Interviewer: The target is a bacterial DUF3127 domain-containing protein.

Target sequence: MFEITGTIKKIFDEQTFGSGFNKREFVLTIEDGRFPQDIKFECVKDKVSLLASLNPGDKAKVSFDLRGREWKENYYVNLNAWKIEPVDASPDAPPPEDDGAPLPEEPGETINDDDVPF

Starting minibinder: SLYEAIVYAKLQPAIKVIEKFEEQGGTKEAAREAIDEIDKQAEENEEYALFPNEVNSMIMYLESVIEQ

Computed backbone of the complex, before any changes:
């Protein structure tokens, strides 16, 4: 099986297709080379819950499967995450709401600033 | 969302195959039958090519049941 460590860049809203199928996609940034790679993964059905406690900016180790199909001579691949383990990345990140914490530099910024109240 | 509604409307036969698979107890045999049926629908229905990622997600879910 495959696994990779990276930083959560975005978690998309859950998609629900009637009552029969649901999924949730997310993007992991992987920096193991000269150029960061923004790679989209998905969790389906009961695995959607793996994303409930994650936020943009979190570092995570993702275990996933490759699923590829041919459709009328086109080739498609999905990366299906079945396990996501947090990695100790930022002990000070506040508990975020949906859109992620304002991670950029701490509350700012390099401004360092103090925590910006909002 | 609008996208979710469009996908549901266009892929409803595949989504119903998933529902039937679960009503049959979610067994490996039911999953194999569901995959075969969705593949057949995709060959017969050009609109499935407009949503390849969603069809692939459904197939992958069924395959994960077989691999357990």
């Amino acid at each position: 099986m495959f696994e990779i460590t990276g930083t959560i860049k975005k978690i998309f809203d859950e998609q629900t297709f009637g009552s029969g199928f649901n999924k949730r996609e997310f993007v992991l940034t992987i920096e193991d080379g000269r150029f960061p790679q923004d790679i989209k993964f998905e969790c389906v059905k009961d695995k959607v819950s793996l994303l409930a406690s994650l936020n943009p900016g979190d570092k995570a180790k993702v275990s996933f499967d490759l699923r590829g199909r041919e459709w009328k001579e086109n080739y498609y691949v999905n990366l299906n995450a079945w396990k996501i383990e947090p990695v100790d990345a930022s002990p000070d990140a506040p508990p975020p709401e949906d859109d992620g914490a304002p991670l950029p530099e701490e509350p700012g910024e390099t401004i360092n600033d103090d925590d910006v109240p909002f | 969302s609008l996208y979710e509604a469009i996908v549901y409307a266009k892929l409803q036969p595949a989504i119903k195959v998933i529902e039937k698979f679960e009503e049959q107890g979610g067994t490996k045999e039911a999953a194999r039958e569901a995959i075969d049926e969705i593949d057949k629908q995709a060959e017969e229905n050009e609109e499935y090519a407009l949503f390849p990622n969603e069809v692939n997600s459904m197939i992958m879910y069924l395959e994960s049941v077989i691999e357990q």

Designer: Every structure and outcome here is a model's prediction, not an experimental finding.

Interviewer: What happens with isoleucine in place of Ser57, in the binder's helix 4?

Designer: Computed binding goes down sharply, and no reliable pose emerges. Ser57 lies against target Phe21 and hydrogen-bonds to target Lys23, Glu42 and Asn78. Isoleucine lacks the hydroxyl and probably crowds this polar site.

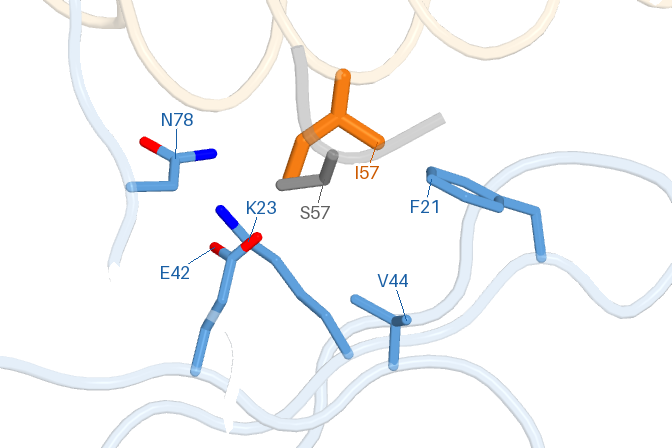
Isoleucine (orange) in place of Ser57 (gray), with target Phe21, Lys23, Glu42 and Asn78 in blue. These views use one predicted model apiece and draw its polar contacts as dashes; a bond that most other predictions lack is treated as absent in the text.

Interviewer: And serine in place of Tyr3 with proline in place of Glu22, both in helix 1?

Designer: The modelled interface is essentially unchanged. Either residue at position 3 only grazes target Gln15. Proline gives up the salt bridge to target Lys45, which therefore seems dispensable. The starting design remains the current lead.

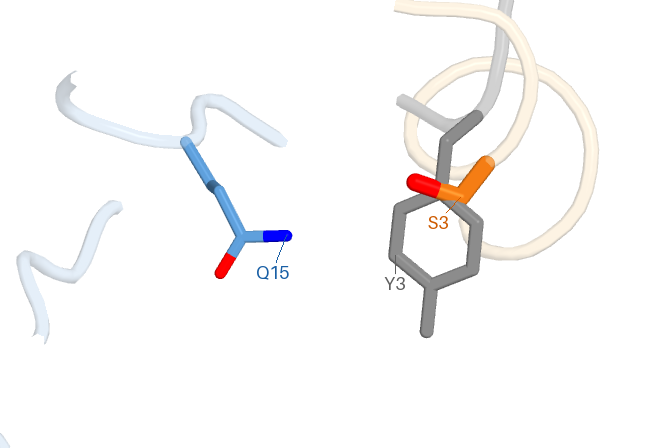
Serine in place of Tyr3, near target Gln15.

Interviewer: What about histidine in place of Asn53, in helix 4?

Designer: The modelled interaction gets stronger, and this becomes the current lead. The backbone hydrogen bond to target Asn78 persists, while the new ring rests against target Tyr76, a plausible source of the gain. Binder Ile18 also picks up target Phe21.

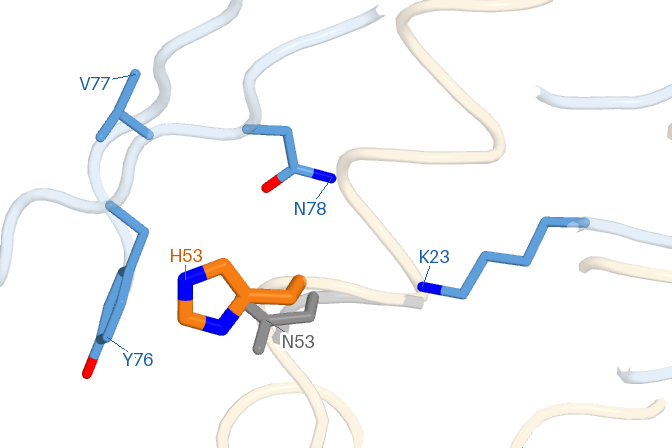
Histidine in place of Asn53, with target Tyr76 and Asn78.

Interviewer: How does valine in place of Ile18, in helix 1, fare with histidine in place of Asn56, in helix 4?

Designer: The modelled interface deteriorates badly, leaving the binder's placement uncertain. In the current lead, Ile18 touches target Phe21, and Asn56 hydrogen-bonds to the target's Asn78 and Arg67 backbone. A rigid ring may fit poorly at 56, but either mutation could be responsible.

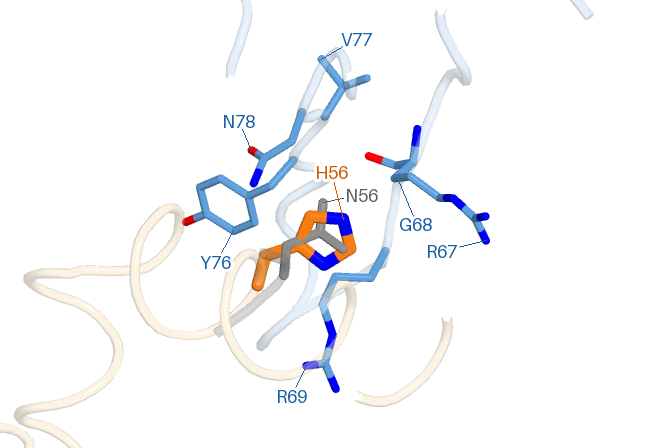
Histidine in place of Asn56, with target Arg67, Arg69 and Asn78.

Interviewer: On helix 4, what about lysine in place of Ile59 and leucine in place of Glu63?

Designer: Computed binding goes down steeply, without a trustworthy pose. Ile59 leans on target Arg69, and Glu63 pairs with target Arg67. Adding a positive charge and removing a negative one beside these arginines probably creates repulsion.

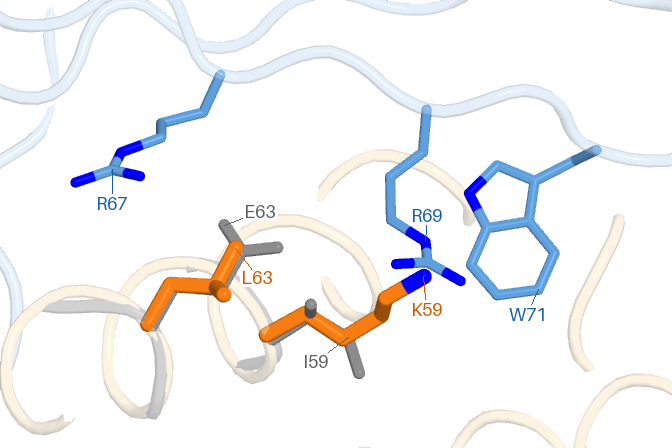
Lysine in place of Ile59 and leucine in place of Glu63, overlaid on the earlier pose near target Arg67 and Arg69.

Interviewer: And valine in place of Pro52, in the same helix?

Designer: The modelled interaction gets weaker. Valine keeps proline's contact with target Tyr76 and adds target Trp71, so contacts don't explain the loss. Proline's rigidity may help shape the backbone here.

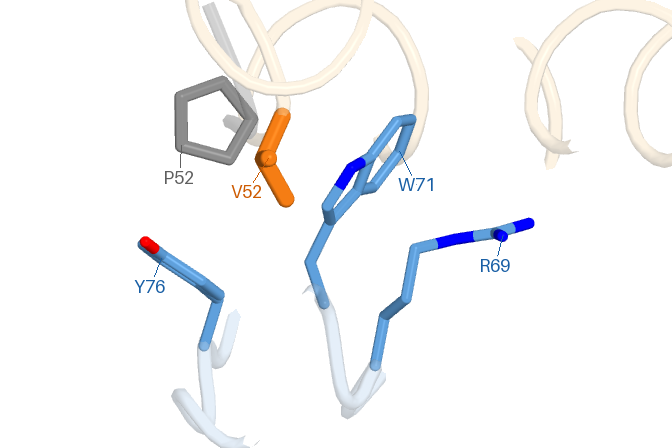
Valine in place of Pro52, beside target Trp71 and Tyr76.

Interviewer: What does alanine in place of Val7 do in helix 1?

Designer: Computed binding goes down. Valine reaches target Phe17, whereas alanine makes no lasting contact. Binder Glu4 also loses hold of target Thr16 and Phe17, suggesting that valine's hydrophobic bulk seats this whole stretch.

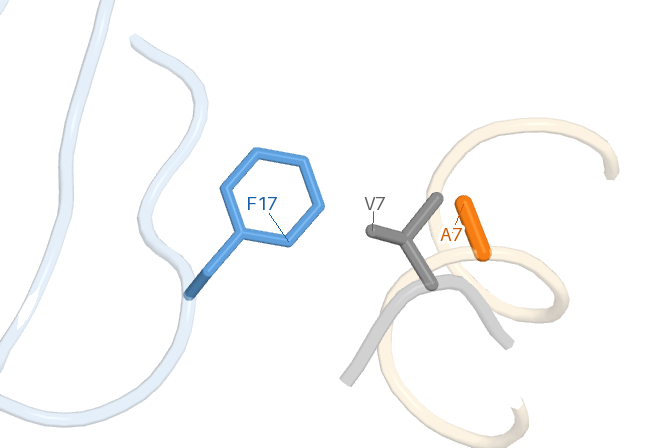
Alanine in place of Val7, near target Phe17.

Interviewer: This round combines leucine in place of Ile15, in helix 1, with tyrosine in place of Ser57. The result?

Designer: The modelled interaction gets much weaker, and the pose is unreliable. Ile15 normally meets target Phe17 and Gly20, so its replacement may contribute. Still, tyrosine, like isoleucine earlier, is probably too large for serine's polar niche.

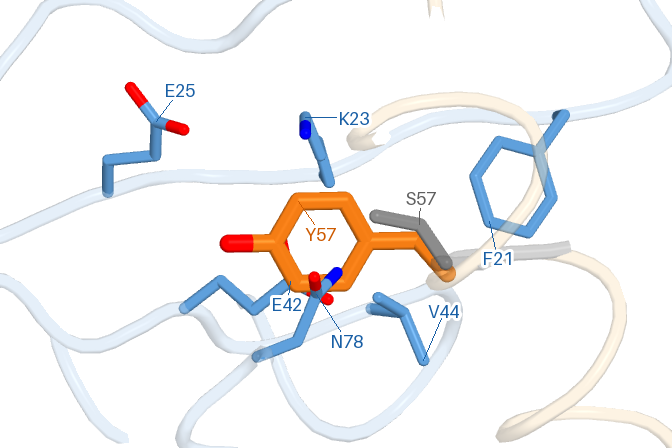
Tyrosine in place of Ser57, overlaid on the earlier pose near target Phe21, Lys23, Glu42 and Asn78.

Interviewer: What about glutamate in place of Gln24, in helix 1, with phenylalanine in place of Met60, in helix 4?

Designer: Computed binding stays about level, so neither is kept. Position 24 has no stable target contact either way. Phenylalanine keeps target Arg67 and trades target Glu42 and Asn80 for Gly68, Arg69 and Asn78. Binder Asn56 swaps its hydrogen bonds for one to target Arg69, so gains and losses may cancel.

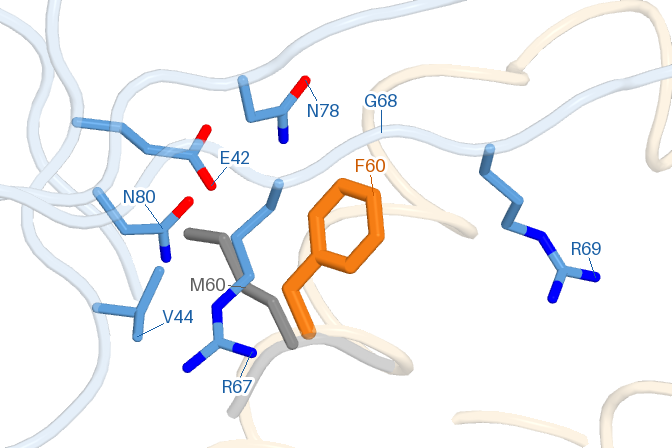
Phenylalanine in place of Met60, with target Arg67, Gly68, Arg69 and Asn78.

Interviewer: And alanine in place of Ile15?

Designer: The modelled interface deteriorates. Alanine still touches target Phe17 but no longer reaches target Gly20. Glycine leaves its backbone exposed, and covering it probably takes a larger side chain.

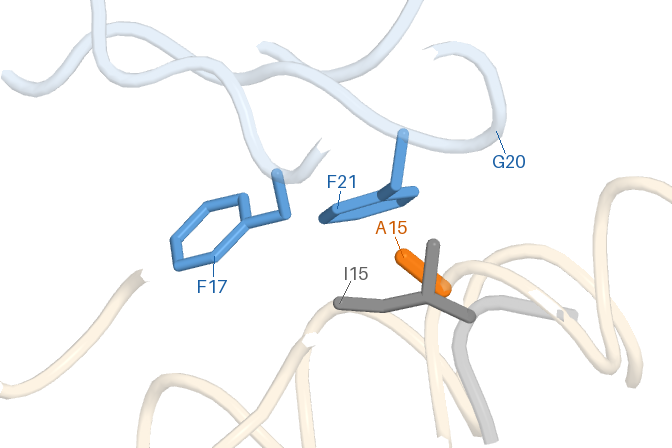
Alanine in place of Ile15, with target Phe17, Gly20 and Phe21.

Interviewer: In helix 1, how do aspartate in place of Glu4 and glutamate in place of Tyr8 fare?

Designer: The modelled interaction holds roughly steady, and neither carries forward. Both positions still touch target Phe17. Position 4 moves its hydrogen bond from the target's Thr16 backbone to Gln15, while position 8 exchanges packing against target Gly18 for a hydrogen bond to its backbone. The tyrosine ring appears unnecessary.

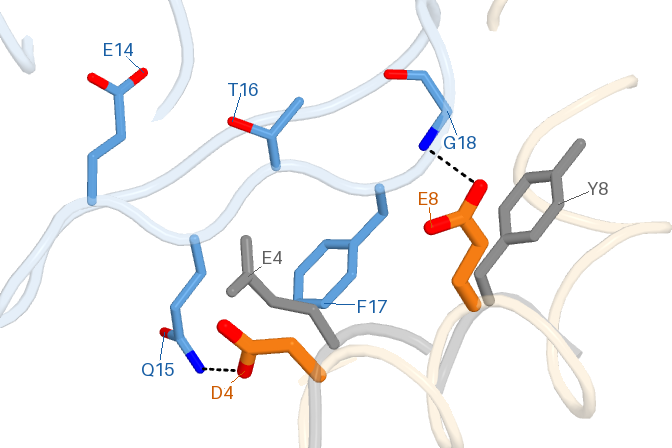
Aspartate in place of Glu4 and glutamate in place of Tyr8, along target Gln15 to Gly18.

Interviewer: What happens with methionine in place of Asn56?

Designer: Computed binding goes up, making this the current lead. Asparagine's hydrogen bonds give way to packing against target Gly68, Arg69, Trp71, Tyr76, Val77 and Asn78. A flexible, nonpolar chain apparently suits this partly aromatic surface better than a short amide.

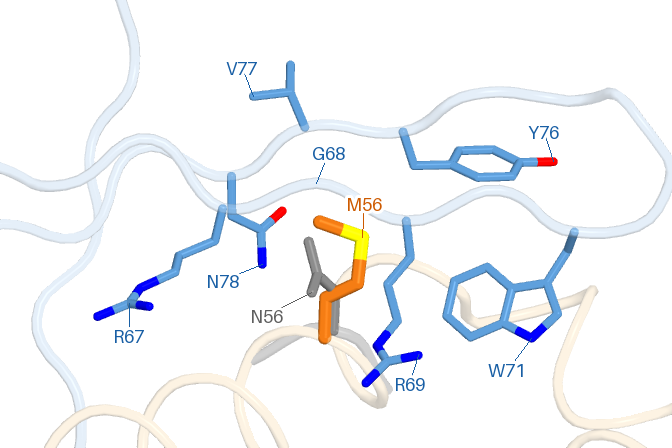
Methionine in place of Asn56, among target Arg69, Trp71, Tyr76 and Asn78.

Interviewer: And asparagine in place of Glu4, plus glutamine in place of Asp39 in helix 2?

Designer: The modelled interaction gets weaker, and the pose shifts. Position 39 loses its salt bridge to target Arg69. Position 4 leaves target Thr16 and Phe17, hydrogen-bonding instead to target Gln15 and the Glu14 backbone. Either loss could matter.

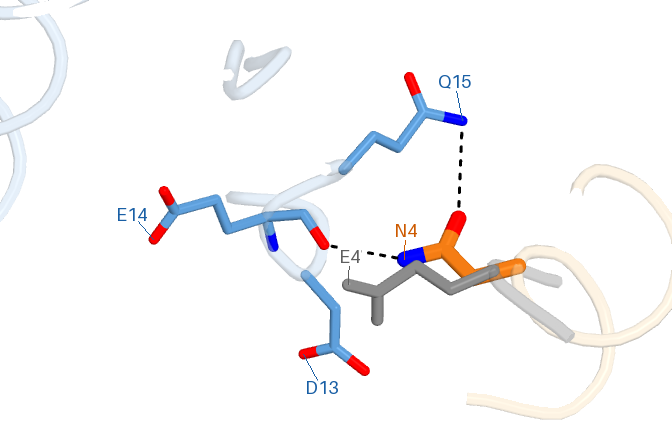
Asparagine in place of Glu4, near target Glu14 and Gln15, with the old binder overlaid on the new pose.

Interviewer: What about alanine in place of Tyr8 with phenylalanine in place of Met60?

Designer: The modelled interface improves greatly, and both join the current lead. Alanine keeps target Phe17 but releases Gly18. Phenylalanine again leaves target Glu42 and Asn80 to lie across Arg67, Gly68, Arg69 and Asn78. Binder Ala42 and Tyr48 gain target Trp71, although binder His53 loses its hydrogen bonds to target Asn78.

The earlier round with this phenylalanine was neutral. It may fit better beside Met56, which has no side-chain hydrogen bonds to disturb, or trimming Tyr8 may help. Neither mutation is isolated.

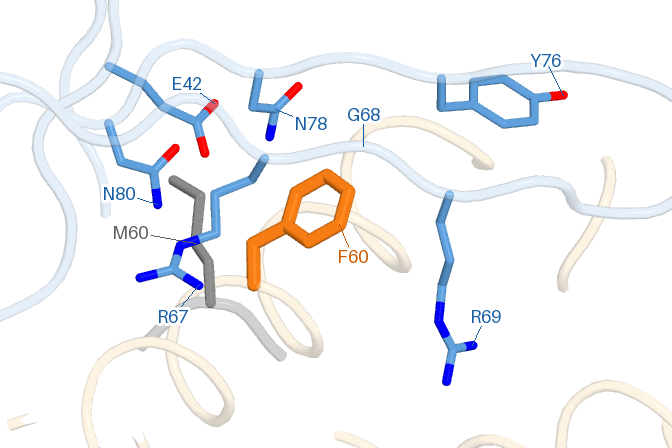
Phenylalanine in place of Met60, with target Arg67, Gly68, Arg69 and Asn78.

Interviewer: How does leucine in place of Met58 fare, in helix 4?

Designer: Computed binding goes down. Both side chains touch target Phe21, but binder Ile18 now loses that ring. Branched leucine may disrupt their shared packing.

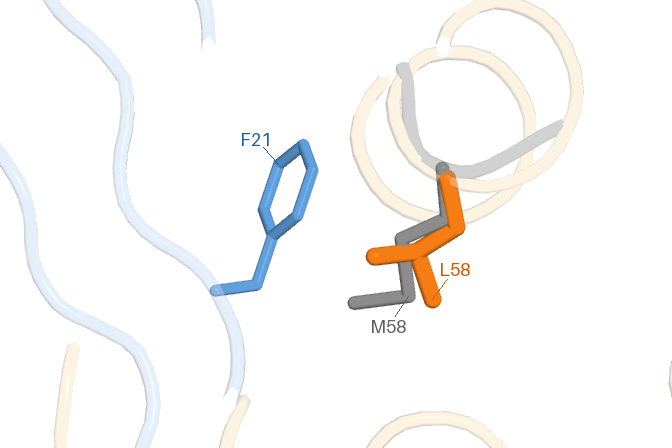
Leucine in place of Met58, beside target Phe21.

Interviewer: And aspartate in place of Glu63?

Designer: The modelled interaction hardly changes, so Glu63 stays. The shorter acid loses the salt bridge and only brushes target Arg67, suggesting that this pairing is not essential.

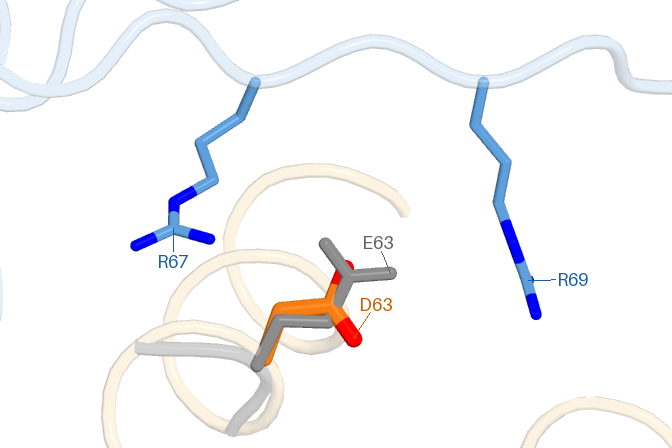
Aspartate in place of Glu63, near target Arg67 and Arg69.

Interviewer: Which design comes out best overall?

Designer: The one with alanine in place of Tyr8, histidine in place of Asn53, methionine in place of Asn56 and phenylalanine in place of Met60. Its modelled interaction is far stronger than the starting design's, and its interface is confidently predicted.

Final sequence: SLYEAIVAAKLQPAIKVIEKFEEQGGTKEAAREAIDEIDKQAEENEEYALFPHEVMSMIFYLESVIEQ

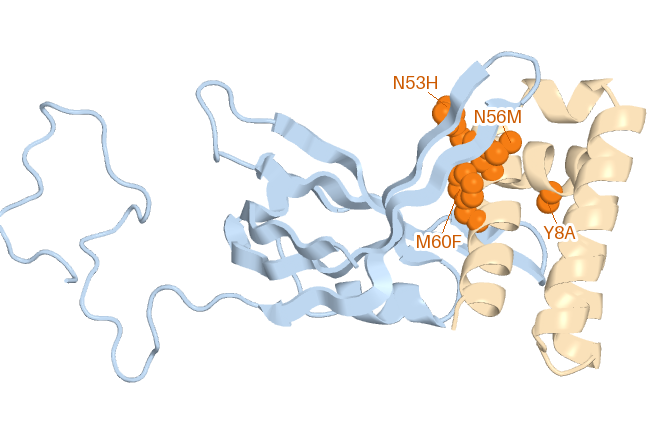
The final complex, with the target pale blue, the binder pale orange and the changed side chains as orange spheres.

Interviewer: So what does this target want from a binder?

Designer: The predictions favor hydrophobic cover for target Phe17 and Phe21, supplied by binder Val7, Ile15, Ile18 and Met58. On helix 4, they favor a small, hydrogen-bonding serine at 57, facing target Lys23 and Glu42, and Pro52, His53 and flexible Met56 against the target's Trp71 and Tyr76 patch. Aromatic Phe60 suits target Arg67 to Arg69, at least alongside binder Ala8 and Met56. Acids near those arginines look useful, though the salt bridge from 63 appears optional.

They disfavor bulk at 57, alanine at 7 or 15, valine at 52, leucine at 58 and, more tentatively, added positive charge beside the target's arginines.